Side chains at the interface of a minibinder and an EVE domain

The binder covers a largely hydrophobic stretch of strands, bordered by loops and helical turns, on an EVE domain protein from Marine Group I. It is an 87-residue minibinder that lays two helices across this surface. Every structure and binding outcome here comes from a predictive model, and none is measured.

Target sequence: MAAKTKNHYILVGDRKTWNISLREHVWGFSEKTKGFWTNCQIGDLVAFYVTSPMKKIIGFGIIDQKFENDDLLWTDEKLQKSAIWKYRINLKILHVQNNWRKGISPPKEIILNQGRKKFLLLCFIL

Starting binder sequence: EPMSVREKVRVISSIAKSVVSEDPISNPDISKEELKAKLFILKMFKQAVEAQREESDEEDKEEVEELLRYIERLIEKAKRRLRRMRQ

Backbone model:
């Protein structure tokens, strides 16, 4: 892909999911979202969006590694005793707000923007 | 795994330059939506660089301030372009 469009991702999760992902420096994709995992590249920018009621981008980083892992990590995986998000990326964290309420509310357009060379508005709800 | 201030600033600088590769001058057809996305990304970078400013030592202060000024210029350019696009 010599002329690949530069892609950025917004990773979407609730507070509990982000507490785990930021502690472990990892994010996960399911079978349904494997296509995004396949397409992302090391060095790609990812933003950390916390869902309602927070509705804030609390930080961002870059993808440091892609890997598969069946170890149970997130709360829903442990409750279901099943590796739901086994397609994973390591996060090299560039910034995380100390107070998540001071994060940035993204514009609606960035969430819905599926076009050319911009954020892929990808929701990976755990 | 912990990145130094210098490393974070240089990564952010590199990404910021990439974000503007399609600014209004180089891509006159940029959509309002894409410009808003770029502005949002730049605001995230500003927050990050401001946080690094508080942690920087004297060796890094000039590089951090230079990056912050650069990002602020890009933000203002994007805002001016957006004002011209409003209906």

Each mutant is made from, and compared with, the parent sequence, meaning the best design up to that point. All replacements are in the binder.

What happens with A to G at position 48, in the second helix?

Prediction: The replacement is expected to enhance affinity greatly, and it enters the parent sequence. Alanine rests against target F60 and H95, whereas glycine only grazes them. Elsewhere, binder K8 gains contact with target L94, and binder M44 loses target I104. Glycine usually costs helix stability, but here removing a methyl group may let the helix settle better against the strands.

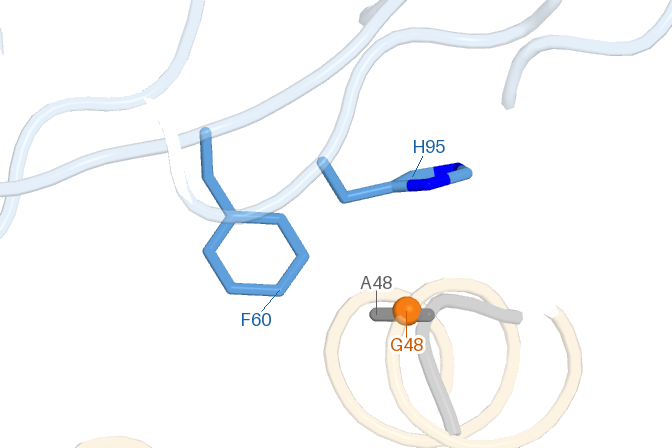
A to G at position 48 beside target F60 and H95, with the old side chain gray, the new residue orange and target residues blue. Only one of the repeated predictions is pictured each time, with dashes for its possible hydrogen bonds; only those that persist from model to model count as bonds in the text.

How does F to M at position 45, in the same helix, fare?

Prediction: This mutant is predicted to bind worse, so F45 stays. The ring lies against target L45 and F60, while methionine keeps only F60. New contacts from binder I41 to target H8 and binder Q47 to target Q97 apparently cannot make up for losing a broad, rigid hydrophobic face.

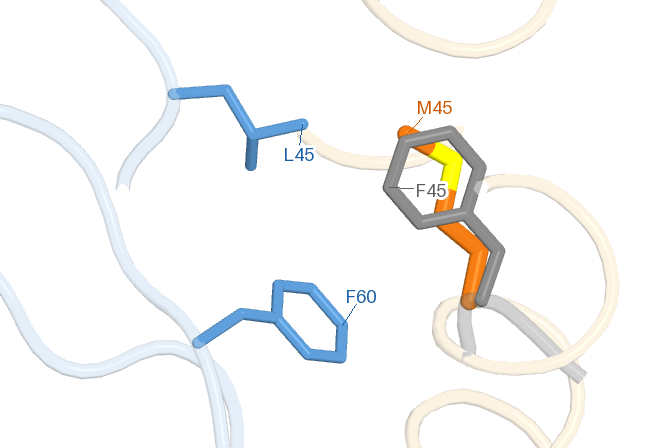
F to M at position 45, with target L45 and F60.

What follows from I to L at position 12, in the first helix?

Prediction: By the model, the mutant is far less likely to bind, and I12 is kept. Isoleucine contacts target F60, but with leucine the binder cannot be placed reliably. As the two are isomers, the position of the branch probably matters more than bulk.

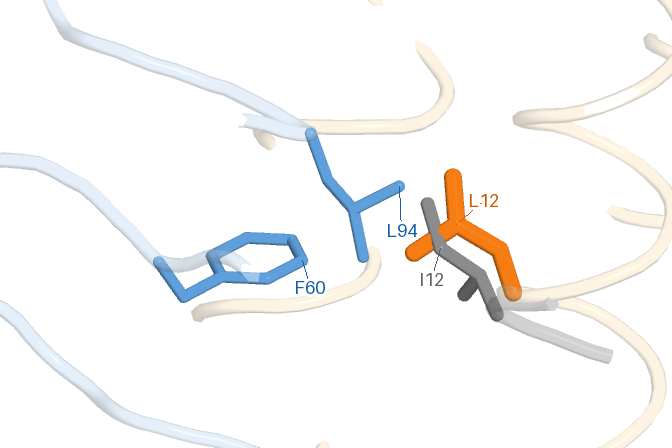
I to L at position 12, near target F60 and L94.

What about F to N at position 45?

Prediction: Asparagine is predicted to be severely damaging and is discarded. No dependable binding arrangement emerges. A small polar amide is presumably a poor cover for target L45 and F60, the nonpolar pair beneath the ring.

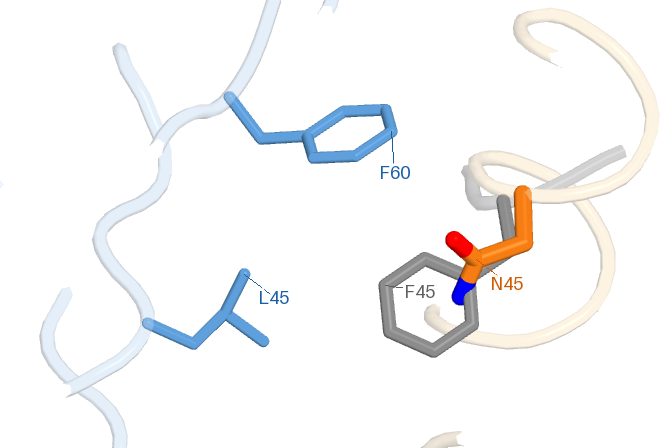
F to N at position 45, overlaid on the parent's pose, with target L45 and F60.

How does the binder respond to K to R at position 8, in the first helix?

Prediction: Arginine is expected to reduce affinity, so lysine remains. Both carry a positive charge and lean on target L94, and the contacts do not explain the difference.

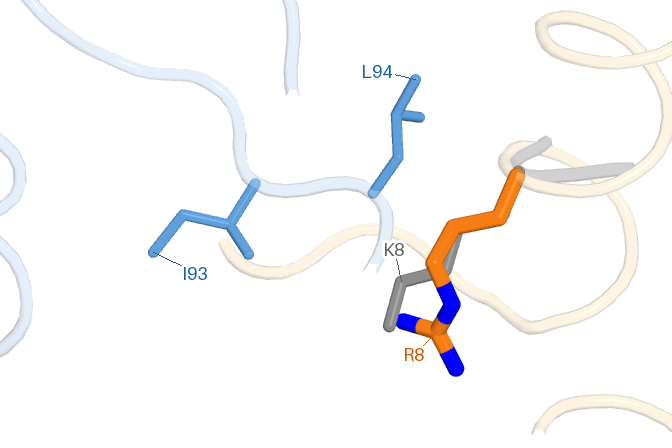
K to R at position 8, beside target I93 and L94.

What does D to Q at position 23, in the loop after the first helix, do?

Prediction: The mutant is predicted to bind better and becomes the parent sequence. Neither residue holds a lasting contact with the target. Removing a negative charge might alter the loop's shape or longer-range electrostatics, but that is conjecture.

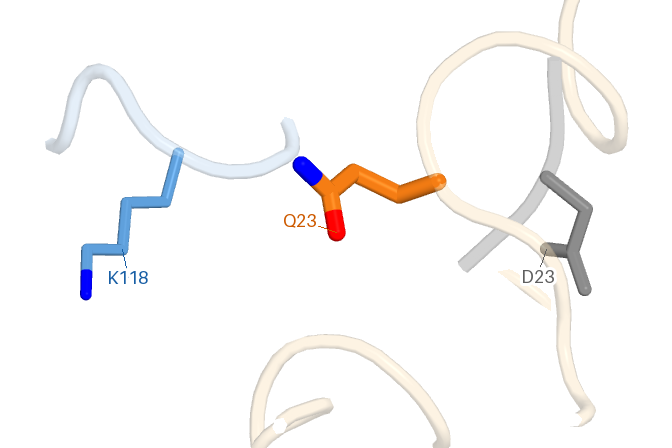
D to Q at position 23, with target K118.

And E to R at position 22, at the end of the first helix?

Prediction: Expected affinity is about the same, and the replacement is not adopted. Glutamate brushes target K6, while arginine lies against target T5. Reversing the charge near a lysine looks attractive, but this loop contact may be too peripheral to matter alone.

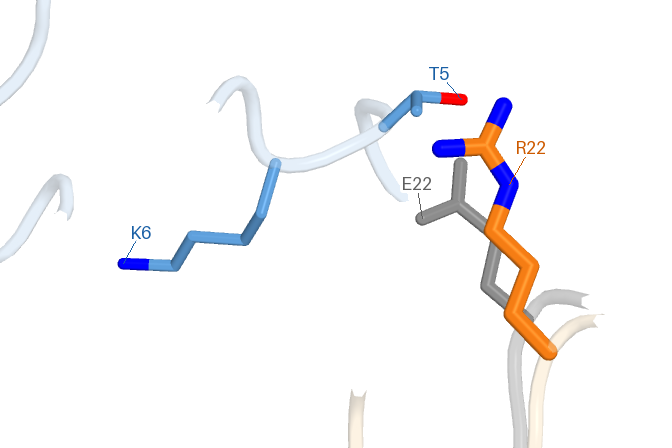
E to R at position 22, near target T5 and K6.

What comes of K to I at position 8?

Prediction: The model makes this mutant less likely to bind, and K8 stays. Isoleucine still touches target L94, so a more hydrophobic partner for that leucine is not automatically better. As with arginine, the contacts leave the preference for lysine unexplained.

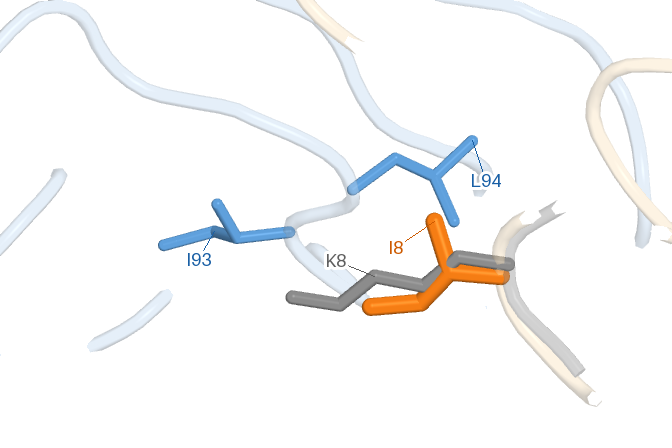
K to I at position 8, beside target I93 and L94.

What if the second helix takes F to M at position 45, G to E at position 48 and A to Q at position 51?

Prediction: Together they are expected to reduce affinity sharply, and none is kept. The model finds no trustworthy placement. In the parent, binder G48 and A51 both skim target H95, so larger side chains may crowd that spot. Methionine at 45 is already unfavorable alone, and the shares of the other two cannot be separated.

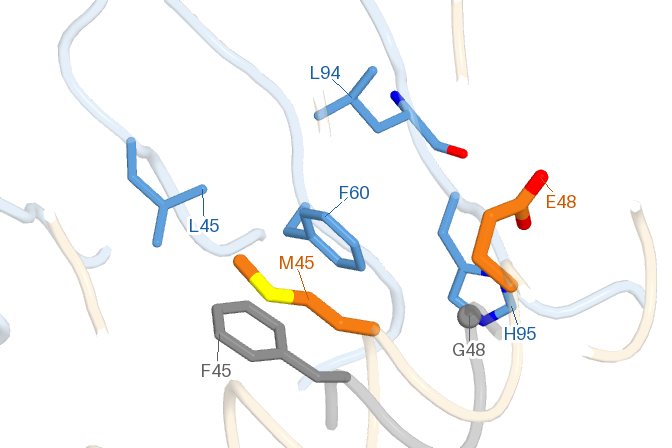
G to E at position 48 and F to M at position 45, with target L45, F60, L94 and H95.

What if the first helix takes I to L at position 15, V to L at position 19 and E to R at position 22?

Prediction: This mutant is more likely to bind, by the model, and all three pass into the parent sequence. Binder L15 keeps target L45 and also reaches I62, while L19 touches target H8 more lightly than valine does. Binder R22 donates a hydrogen bond to the backbone of target K6, and binder F40 picks up target I10. Wider hydrophobic coverage plausibly helps, though no single replacement can take the credit.

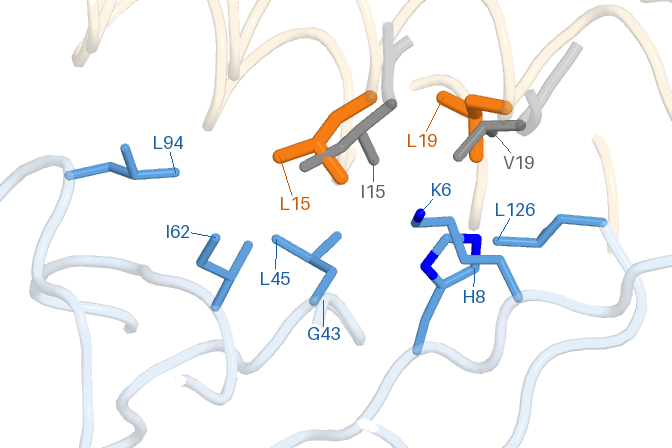
I to L at position 15 and V to L at position 19, with target residues including H8, L45 and I62.

How do K to Y at position 8, F to W at position 45 and Q to V at position 47 fare together?

Prediction: The mutant is predicted to bind far worse and is dropped. Its position on the target is uncertain. The parent's residues contact target L94, L45, F60 and I104, and binder Q47 hydrogen-bonds to the backbone of target K102. Valine's side chain cannot make that bond and tryptophan may be too bulky, but any of the three could be responsible.

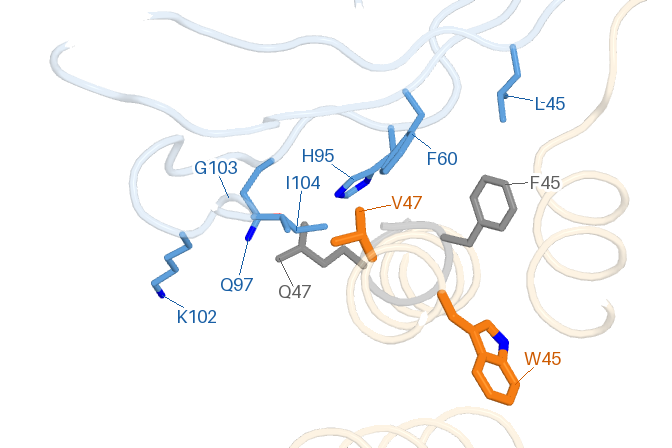
Q to V at position 47 and F to W at position 45, with target residues including L45, F60, K102 and I104.

What is the effect of M to L at position 3, S to Q at position 18 and A to I at position 37?

Prediction: The set is predicted to be tolerated without gain, so the parent stands. In the opening loop, binder L3 retains target K92 but lets go of L94. Position 18, in the first helix, still only grazes target K6, and position 37, in the second, still meets target I110. Small opposing effects could be cancelling.

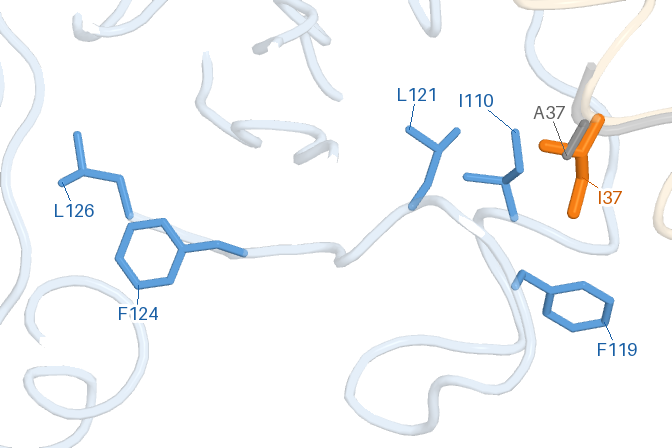
A to I at position 37, with target I110, F119, L121, F124 and L126.

What happens with E to D at position 34, early in the second helix?

Prediction: Modelled binding hardly changes, and E34 remains. The shorter acid loses a faint contact with target L126, which seems dispensable. Meanwhile binder R22 gains target T5, and binder F40 loses target I10.

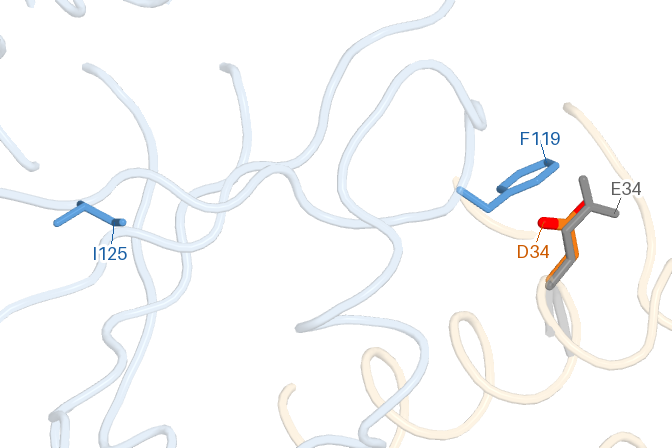
E to D at position 34, with target F119 and I125.

How about L to I at position 19?

Prediction: The mutant is about as likely to bind, by the model, and L19 is retained. Isoleucine restores firmer contact with target H8, like that of the similarly branched valine, yet this contact appears to add little.

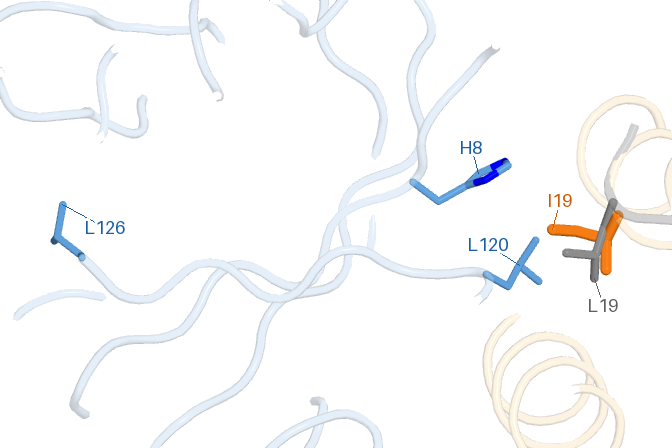
L to I at position 19, near target H8, L120 and L126.

What follows from S to R at position 13, F to M at position 40 and K to E at position 43?

Prediction: Affinity is expected to stay roughly level, and the parent is unchanged. Position 13, in the first helix, has no stable target contact either way. In the second helix, binder M40 keeps target I57, P106 and P107, gives up I10, I104 and I110, and adds L121. Binder E43 and M44 now press on target I104, while binder K36 reaches target P107 and binder R22 target T5. These additions may compensate for the missing ring.

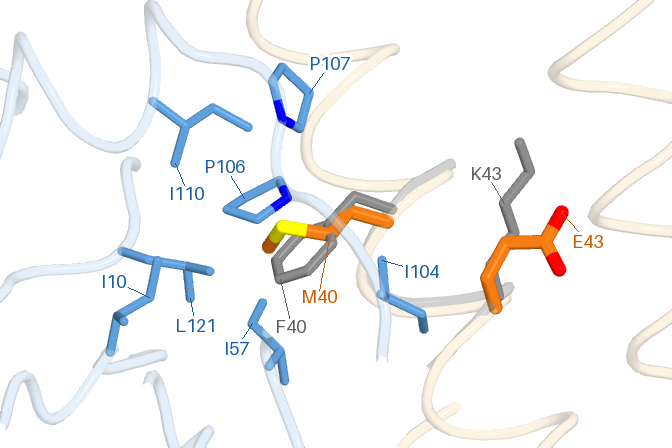
F to M at position 40 and K to E at position 43, with target residues including I57, I104, P106 and P107.

What does A to Q at position 37 do?

Prediction: Glutamine is predicted to be neutral and is not carried forward. It keeps target I110 and, along with binder I41, reaches target F124. The hydrogen bond from binder R22 moves from the backbone of target K6 to that of L126. There seems to be room here, but little reward for filling it.

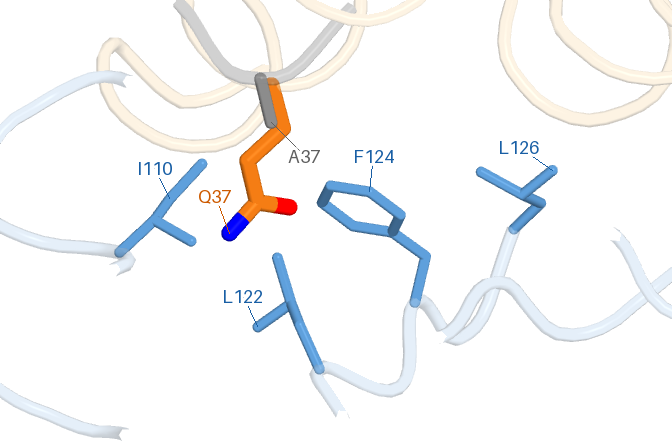
A to Q at position 37, with target I110, L122, F124 and L126.

The best design overall carries L15, L19, R22, Q23 and G48. It is predicted to bind far better than the starting binder, with a confidently modelled interface.

Final binder sequence: EPMSVREKVRVISSLAKSLVSRQPISNPDISKEELKAKLFILKMFKQGVEAQREESDEEDKEEVEELLRYIERLIEKAKRRLRRMRQ

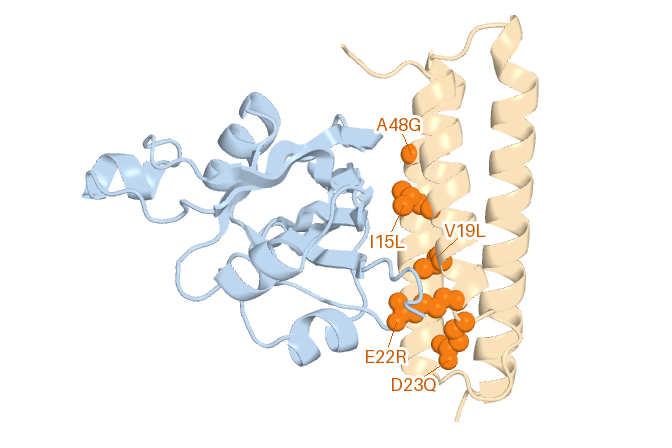
The whole final complex, with the target pale blue, the binder pale orange and side chains that differ from the start as orange spheres.

The predictions favor a closely fitted hydrophobic face over target L45, I57, F60, I62 and L94, supplied by binder V11, I12, L15, M44 and F45. They prefer isoleucine at 12, phenylalanine at 45, glycine at 48 and lysine at 8. Binder F40 extends the face toward target P106, P107 and I110, although methionine is tolerated there alongside other replacements. Around the rim, the modelled interface has a salt bridge from binder K36 to target E109, and hydrogen bonds from binder Q47 and R22 to the backbones of target K102 and K6. Glutamine is favored over aspartate at 23, and L15, L19 and R22 are favored as a group.

The predictions argue against leucine at 12, methionine or asparagine at 45, arginine or isoleucine at 8, and added bulk at 48. They are more permissive at 19, 34 and 37, where gaining or losing a contact makes little difference to expected affinity.